Target, the FhaB protein from Enterobacterales (possibly a single domain of it): MVGANRSQLQGYTEVAGKAANVIVANPYGITCNGCGFINTPNVTLTTGKPQLDASGNLAALEVTKGDVTVEGKVLDGSRADAVSLIARATKINADIHANDLAITAGANRVAQDGSVTPIAGEGPVPSVAVDTSALGGMYANRIHLVSSDKGVGVNIGNLLANQGDITLNANGTLALGNASASGKLLANARDMQLQGTQQATGDVALNS

Starting design, a 65-residue minibinder: MKIKVSKIDGEYRYYSESADIILAFEDGNTLTVIFMNLGKADDFKNVVLPYDPDLDIEEEIEIEL

Predicted structure:
């Protein structure tokens, strides 16, 4: 308990000069409370441990524990092209604004090409893989969410994708509030509880 | 490669002449910042800083690549 320090992002992370992608990694967790990003085309917040290949390139993030929590003030991803949250669990208790928003929850190896392979987790299995409160909505151009831990639920309140698709894949029960996509709304889960209005300009497909 | 790292009141600032990817890894009591270049197999450096949420850090390091 003592000394296991979460990363506390309480303002802007800025890359000066030449733009660069930023990965913030902490297996013990990350709290965003008014975090934002400047000059960072792709941003990843993760509880994955970085795995480097023989050439020193980032090969994968190995996620076994820890959560990414958004609380207090908004996560401002509006200046990044993409924001990716990669953790054993995600807790969303304040709004997220982004262009492309991706959430990958569960014990996974996440490769640099985006492939997601389940691995053994550490510690207790989370009770909810992605959990939004009434205070937390996700507002982006497009939203992609995958939760891989078998039997673990996903509780999502408000989603808006104003230029593209909402794609949701859960390996357990999906409780879904209001979702609106300018493209398609595609959701797959082992079971679904629809607790609001789901609409899209394109197709709506809710499969269980 | 010249790099700069600072952490002040939960705001992080990074500078690199050439990095494409900046990985900030915190594990226990250290912050490891790794600067990487896509397409150059040997181009990254570690900066290891004490992690203390109340401690401001400003670090400027000049590294030859």
């Amino acid at each position: 308990m003592v000394g296991a320090n979460r990363s506390q992002l309480q303002g802007y992370t800025e890359v000066a000069g030449k733009a660069a992608n930023v990965i913030v990694a902490n297996p013990y967790g990350i709290t965003c409370n008014g975090c934002g990003f400047i000059n960072t085309p792709n941003v990843t917040l993760t509880t994955g441990k970085p795995q480097l290949d023989a050439s020193g390139n980032l090969a994968a993030l190995e996620v076994t524990k820890g959560d990414v929590t958004v609380e207090g003030k908004v996560l401002d991803g509006s200046r990044a092209d993409a924001v990716s949250l990669i953790a054993r669990a995600t807790k969303i208790n304040a709004d997220i604004h982004a262009n492309d928003l991706a959430i990958t929850a569960g014990a996974n190896r996440v490769a640099q090409d985006g492939s997601v392979t389940p691995i053994a987790g550490e510690g207790p299995v989370p009770s909810v893989a992605v959990d939004t409160s009434a205070l937390g909505g996700m507002y982006a151009n497009r939203i992609h969410l995958v939760s891989s831990d078998k039997g673990v639920g996903v509780n999502i309140g408000n989603l808006l994708a104003n230029q593209g698709d909402i794609t949701l894949n859960a390996n357990g029960t999906l409780a879904l509030g209001n979702a609106s996509a300018s493209g398609k709304l595609l959701a797959n889960a082992r079971d679904m509880q629809l607790q609001g209005t789901q609409q899209a300009t394109g197709d709506v497909a809710l499969n269980s | 490669m010249k790099i700069k790292v600072s952490k002040i009141d939960g705001e992080y600032r990074y500078y690199s002449e050439s990095a494409d990817i900046i990985l900030a890894f915190e594990d226990g009591n250290t912050l490891t910042v790794i600067f990487m270049n896509l397409g150059k197999a040997d181009d990254f450096k570690n900066v290891v800083l004490p992690y203390d949420p109340d401690l401001d850090i400003e670090e400027e390091i000049e590294i030859e690549l």

The site consisted mainly of the target's strands and loops from Gly3 to Tyr28, plus a patch between Lys49 and Leu58. In the starting design, binder strand 2 made backbone hydrogen bonds with target Tyr12, Glu14 and Ala16, and strand 3 did the same with target Asn21, Ile23 and Ala25. All structures and binding effects described here were predicted by a model, and none is an experimental result. Each mutant was compared with the baseline, meaning the best design up to that point.

## Mutant 1: E11H

E11H was computed to be strongly unfavorable. Binder Glu11, on strand 2, had rested against target Gly11, and with histidine there the binder could not be placed reliably. That one small contact did not explain so large an effect.

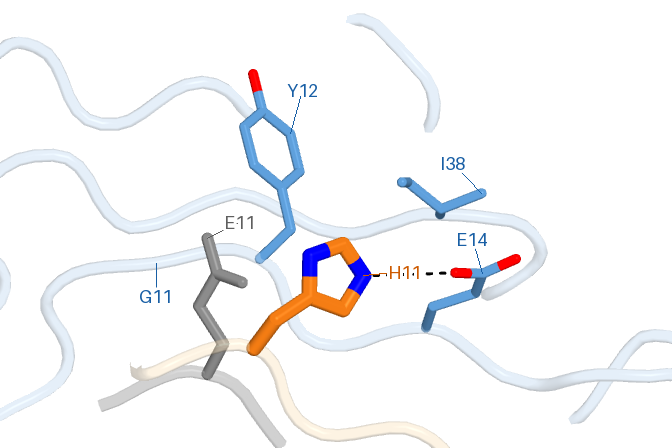
E11H near target Gly11, Tyr12 and Glu14, with the old side chain in gray, the new one in orange and target residues in blue. Here and below, any dashes link polar atoms that lie close in one sampled model; only those that persist from model to model count as bonds in the text.

## Mutant 2: F25Y

F25Y ranked about level with the baseline and was not adopted. On strand 3, either ring lay against target Ala25, Pro27 and Pro50, suggesting that this nonpolar patch was indifferent to the added hydroxyl. Binder Gly10 also gained a backbone hydrogen bond with target Gly11.

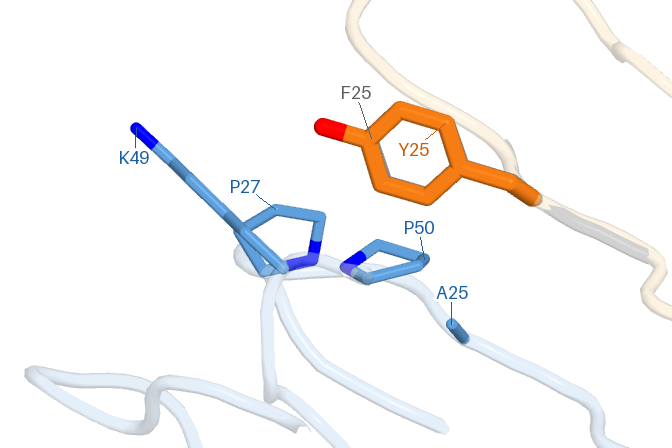
F25Y with target Ala25, Pro27, Lys49 and Pro50.

## Mutant 3: F44I

Predicted binding was essentially unchanged by F44I, and the baseline stood. Binder Phe44, in a loop, had contacted target Gly56, while isoleucine reached both Gly56 and Asn57. An aromatic ring appeared dispensable here.

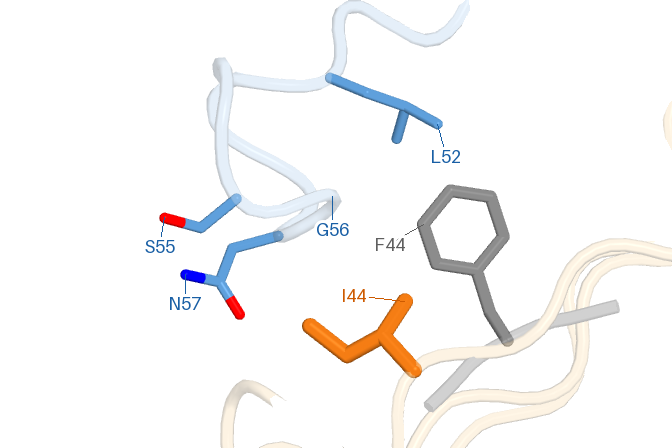
F44I beside target Leu52, Ser55, Gly56 and Asn57.

## Mutant 4: E17T/D20T/I22V/F44Y

E17T/D20T/I22V/F44Y ranked far worse and gave no dependable complex. On strand 3, binder Asp20 had formed a salt bridge with target Lys18, and Ile22 had nestled against target Val15 and Ala20. In the binder's loops, Glu17 had grazed target Lys18 and Phe44 had met Gly56. Removing two negative charges near the lysine may have hurt, but no mutation was isolated.

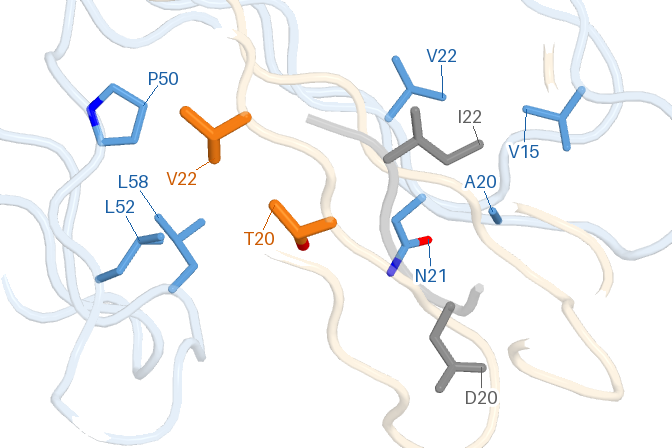
I22V and D20T overlaid on the baseline pose, with target Val15, Ala20, Asn21 and Val22.

## Mutant 5: E11A/A19E/L23H/K40T

E11A/A19E/L23H/K40T was predicted to diminish binding sharply. The binder docked differently: strand 3 Leu23 had lain against target Ile23 and Pro50, whereas His23 met target Leu52 and Gly56 and hydrogen-bonded to the Gly56 backbone. Binder Ala11 and Glu19 held no lasting contact, and Thr40 only brushed target Gln8. A polar ring may have suited the original hydrophobic patch poorly, although the other mutations could have contributed.

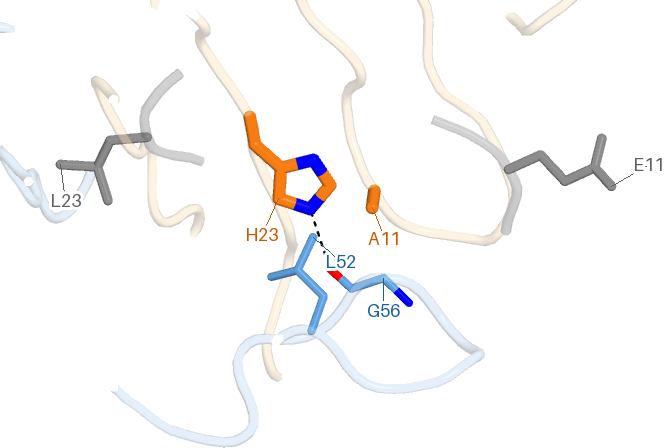
L23H and E11A, with the old binder overlaid on the new pose, near target Leu52 and Gly56.

## Mutant 6: E26N

E26N was computed to be favorable and became the baseline. Like glutamate, this strand 3 asparagine hydrogen-bonded to target Ser7, paired with the Ala25 backbone and leaned on the target's own Asn26. Binder Glu11 also gained contact with target Tyr12. A shorter, neutral side chain may have fitted better, but the unchanged local contacts left the reason open.

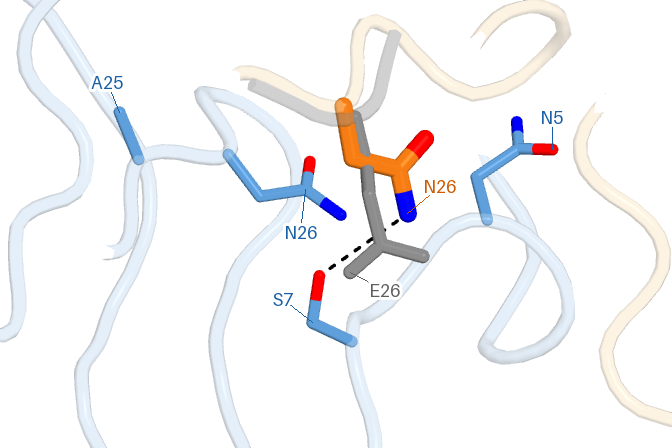
E26N among target Asn5, Ser7, Ala25 and Asn26.

## Mutant 7: D9N/Y14H/F25N/D27P

Added to the E26N baseline, D9N/Y14H/F25N/D27P ranked much worse, with no convincing binding mode. Binder Tyr14 had covered target Thr13, and Phe25 had covered target Ala25, Pro27 and Pro50. The binder's loop residues Asp9 and Asp27 had merely skimmed target Gln10 and Tyr28, respectively. Replacing two large rings with smaller polar groups was one plausible cause, and backbone strain from proline another.

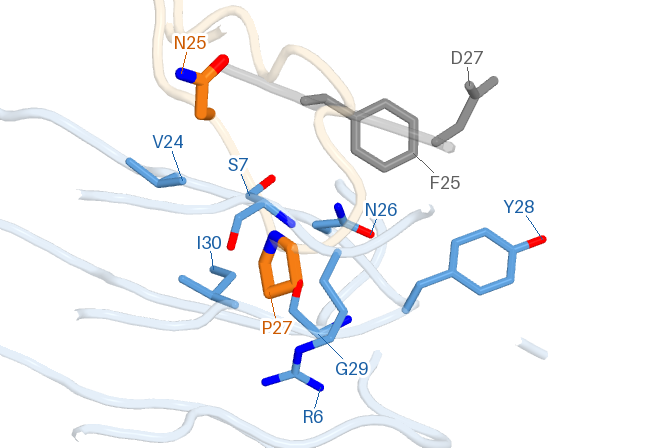
F25N and D27P superimposed on the baseline pose, with target Ser7, Val24, Asn26 and Tyr28.

## Mutant 8: Y12L

Y12L was predicted to diminish binding. Leucine preserved the strand 2 backbone bonds and the contact with target Thr13, but unlike tyrosine it did not reach target Leu9, probably because it was shorter. Binder Glu11 also lost target Gly11, and binder Asn26 lost its bond to Ser7. A new contact between binder Tyr15 and target Gly17 did not compensate.

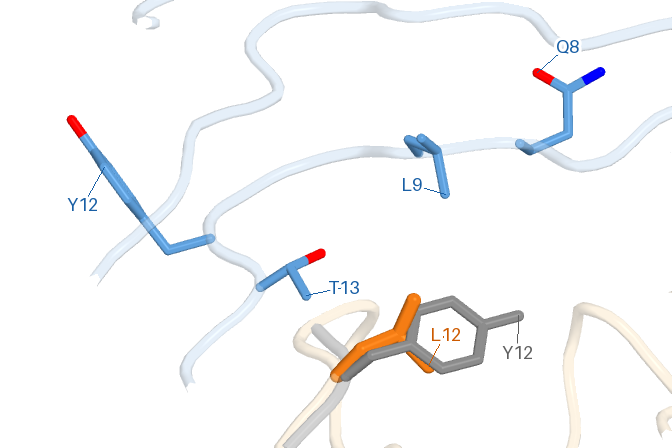
Y12L with target Gln8, Leu9, Tyr12 and Thr13.

## Mutant 9: R13E

The charge reversal R13E was computed to be highly unfavorable. Binder Arg13, on strand 2, had lain along target Glu14 and formed a salt bridge with it, and the mutant had no trustworthy placement. Exchanging that attraction for repulsion between two carboxylates was the likely reason.

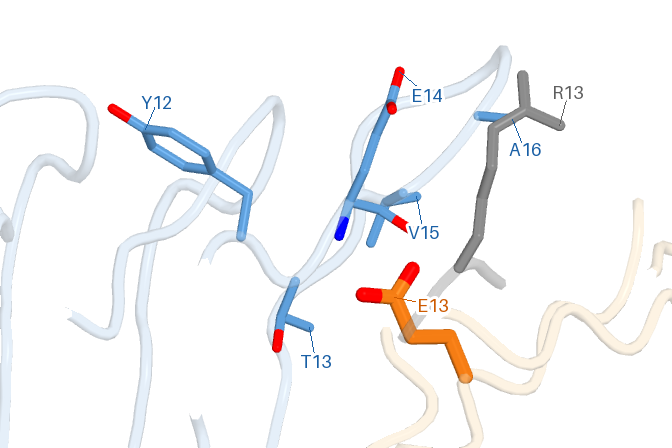
R13E overlaid on the baseline pose, alongside target Thr13, Glu14 and Val15.

## Mutant 10: Y14V

Y14V ranked far worse than the baseline. Valine retained the backbone bonds with target Glu14 and Ala16 but lost the ring's contact with Thr13, and the binder shifted. Binder Glu11 lost its hydrogen bond to the target Tyr12 backbone, and binder Tyr12 came away from Leu9. The ring may therefore have helped seat the whole of strand 2.

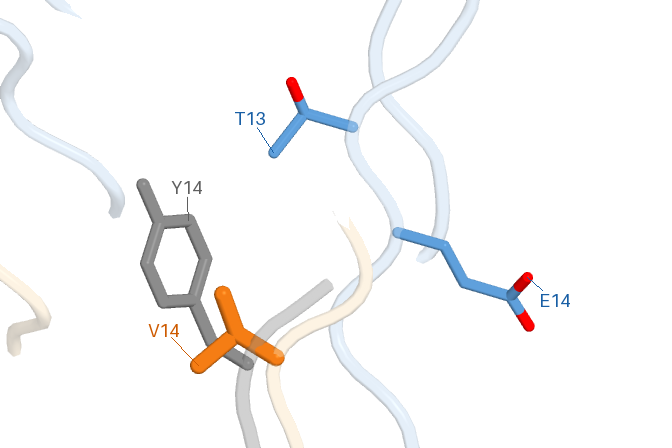
Y14V next to target Thr13 and Glu14.

## Mutant 11: R13M/I21T/I22M/M36F

With R13M/I21T/I22M/M36F, predicted binding was greatly diminished and no reliable complex emerged. Methionine could not reproduce binder Arg13's salt bridge to target Glu14. The mutations also reshaped binder Ile22, which had met target Val15 and Ala20, and strand 4 Met36, which had met target Asn57 and Leu58. Binder Ile21 had made only glancing contacts. The lost charge, altered packing or both could have been responsible.

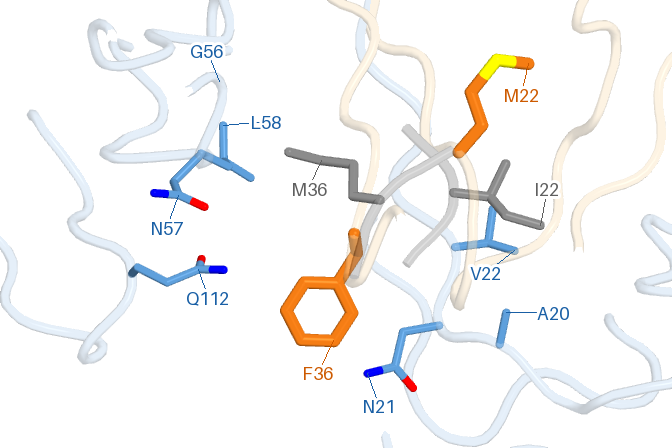
M36F and I22M placed on the baseline pose, with target Ala20, Asn21, Asn57 and Leu58.

## Mutant 12: Y12Q/L23F/G39S/Y51L

Y12Q/L23F/G39S/Y51L was computed to be very unfavorable, leaving the binder's position uncertain. It removed the binder ring that had spanned target Leu9 and Thr13 and enlarged the side chain facing target Ile23 and Pro50. In the loops, binder Tyr51 had hydrogen-bonded to the target Arg6 backbone, and Gly39 had scarcely reached target Asn57. Y12L suggested that losing the ring at position 12 accounted for some of the damage.

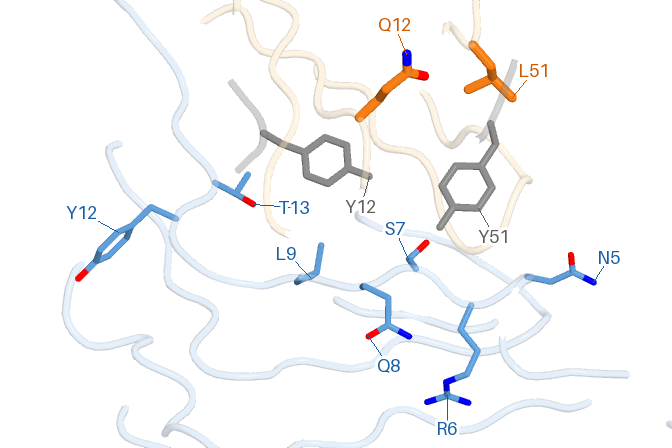
Y12Q and Y51L superimposed on the baseline pose, with target Arg6, Gln8, Leu9 and Thr13.

## Mutant 13: Y14F/F25Y/A41P/F44N

Y14F/F25Y/A41P/F44N was predicted to boost binding, and all four mutations joined E26N in the baseline. Both aromatic swaps preserved their contacts. In the binder's loop, Pro41 settled against target Ser55 and Asn57, which alanine had only grazed, and Asn44 replaced packing against target Gly56 with a hydrogen bond to its backbone. Elsewhere, target Asn5 gained hydrogen bonds with binder Gly28 and contact with binder Tyr51. A stiffer, more polar loop may have matched this small, polar stretch of the target, but no single mutation could be credited.

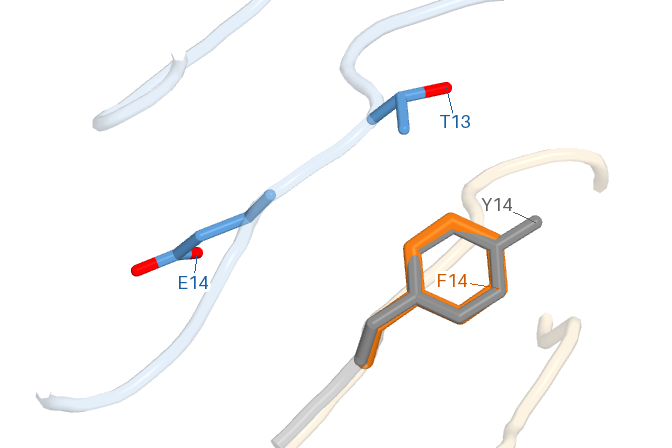
Y14F beside target Thr13 and Glu14.

## Mutant 14: R13P/L23A/Y25H/Y51R

Against the updated baseline, R13P/L23A/Y25H/Y51R ranked far worse and could not be docked with confidence. Proline removed the charge that had paired with target Glu14 and may have distorted strand 2. Binder Ala23 and His25 offered less nonpolar surface to the patch around target Pro50. Binder Tyr51 had touched target Asn5 and bonded to the Arg6 and Gln8 backbones. These effects could not be separated.

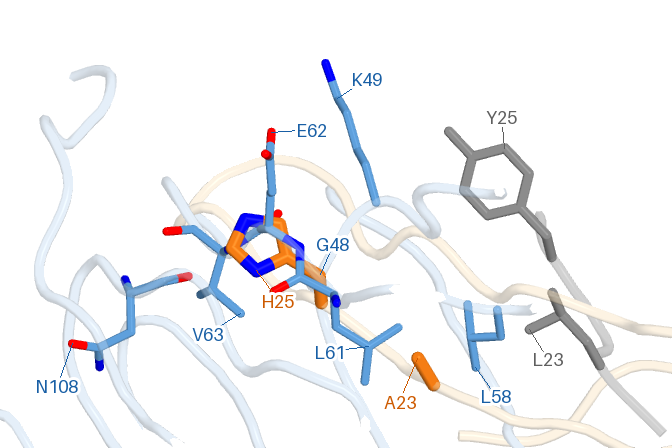
Y25H and L23A overlaid on the baseline pose, with target Gly48, Lys49, Leu58 and Leu61.

## Mutant 15: F14L

F14L was computed to be unfavorable. Leucine kept both the backbone pairing and the contact with target Thr13. As with valine, however, binder Glu11 lost its bond to target Tyr12, and binder Tyr12 lost Leu9. Binder Tyr51 also lost its bond to target Arg6, although it gained contact with Ser7, as binder Pro53 did with Gln8. Touching Thr13 was apparently not enough, and a flat ring may have positioned its neighbors better.

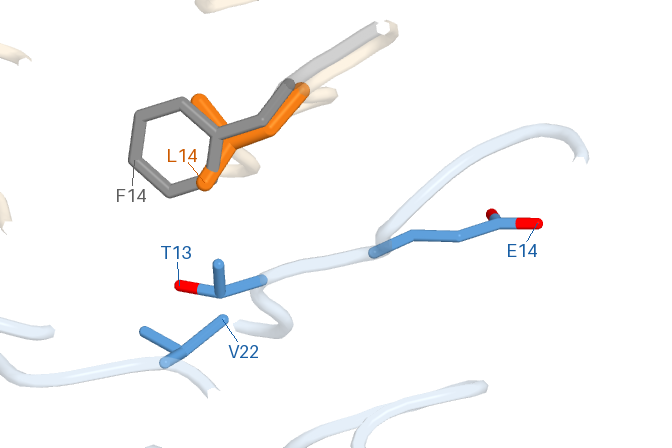
F14L with target Thr13, Glu14 and Val22.

## Final design

The best design was mutant 13, carrying Y14F/F25Y/E26N/A41P/F44N relative to the start: MKIKVSKIDGEYRFYSESADIILAYNDGNTLTVIFMNLGKPDDNKNVVLPYDPDLDIEEEIEIEL

It ranked far better than the starting design, and its interface was predicted with confidence.

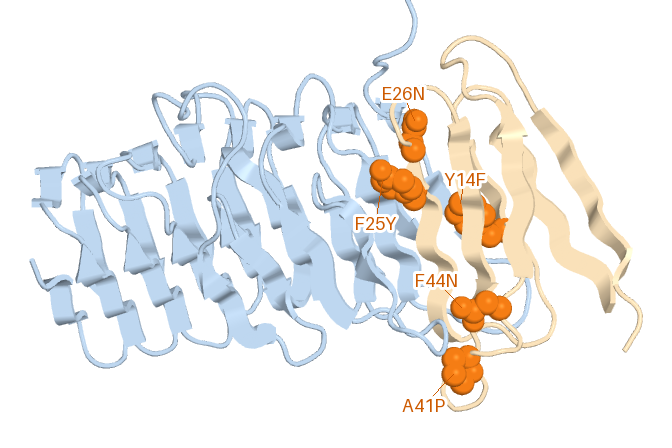
The whole final complex, with the target in pale blue, the binder in pale orange and side chains that differ from the start as orange spheres.

## What the target wanted

The predictions favored a binder whose strands 2 and 3 paired with the target backbone. On strand 2, single mutations supported keeping Glu11, tyrosine at 12 to reach target Leu9, and positively charged Arg13 opposite target Glu14. Binder position 14 did best with phenylalanine or tyrosine over target Thr13.

On strand 3, phenylalanine and tyrosine served equally at 25, and asparagine outranked glutamate at 26. The best design also retained Asp20 by target Lys18 and aliphatic Ile22 and Leu23 against hydrophobic target residues, although these were only changed in combinations. Binder Pro41 and Asn44, facing target Ser55 to Asn57, were favored as part of a group, and position 44 needed no ring.

The predictions disfavored histidine at binder position 11, negative charge at 13, and the aliphatic replacements tried at 12 and 14. Every combination that removed a salt bridge or substantially altered a hydrophobic strand contact also ranked far worse.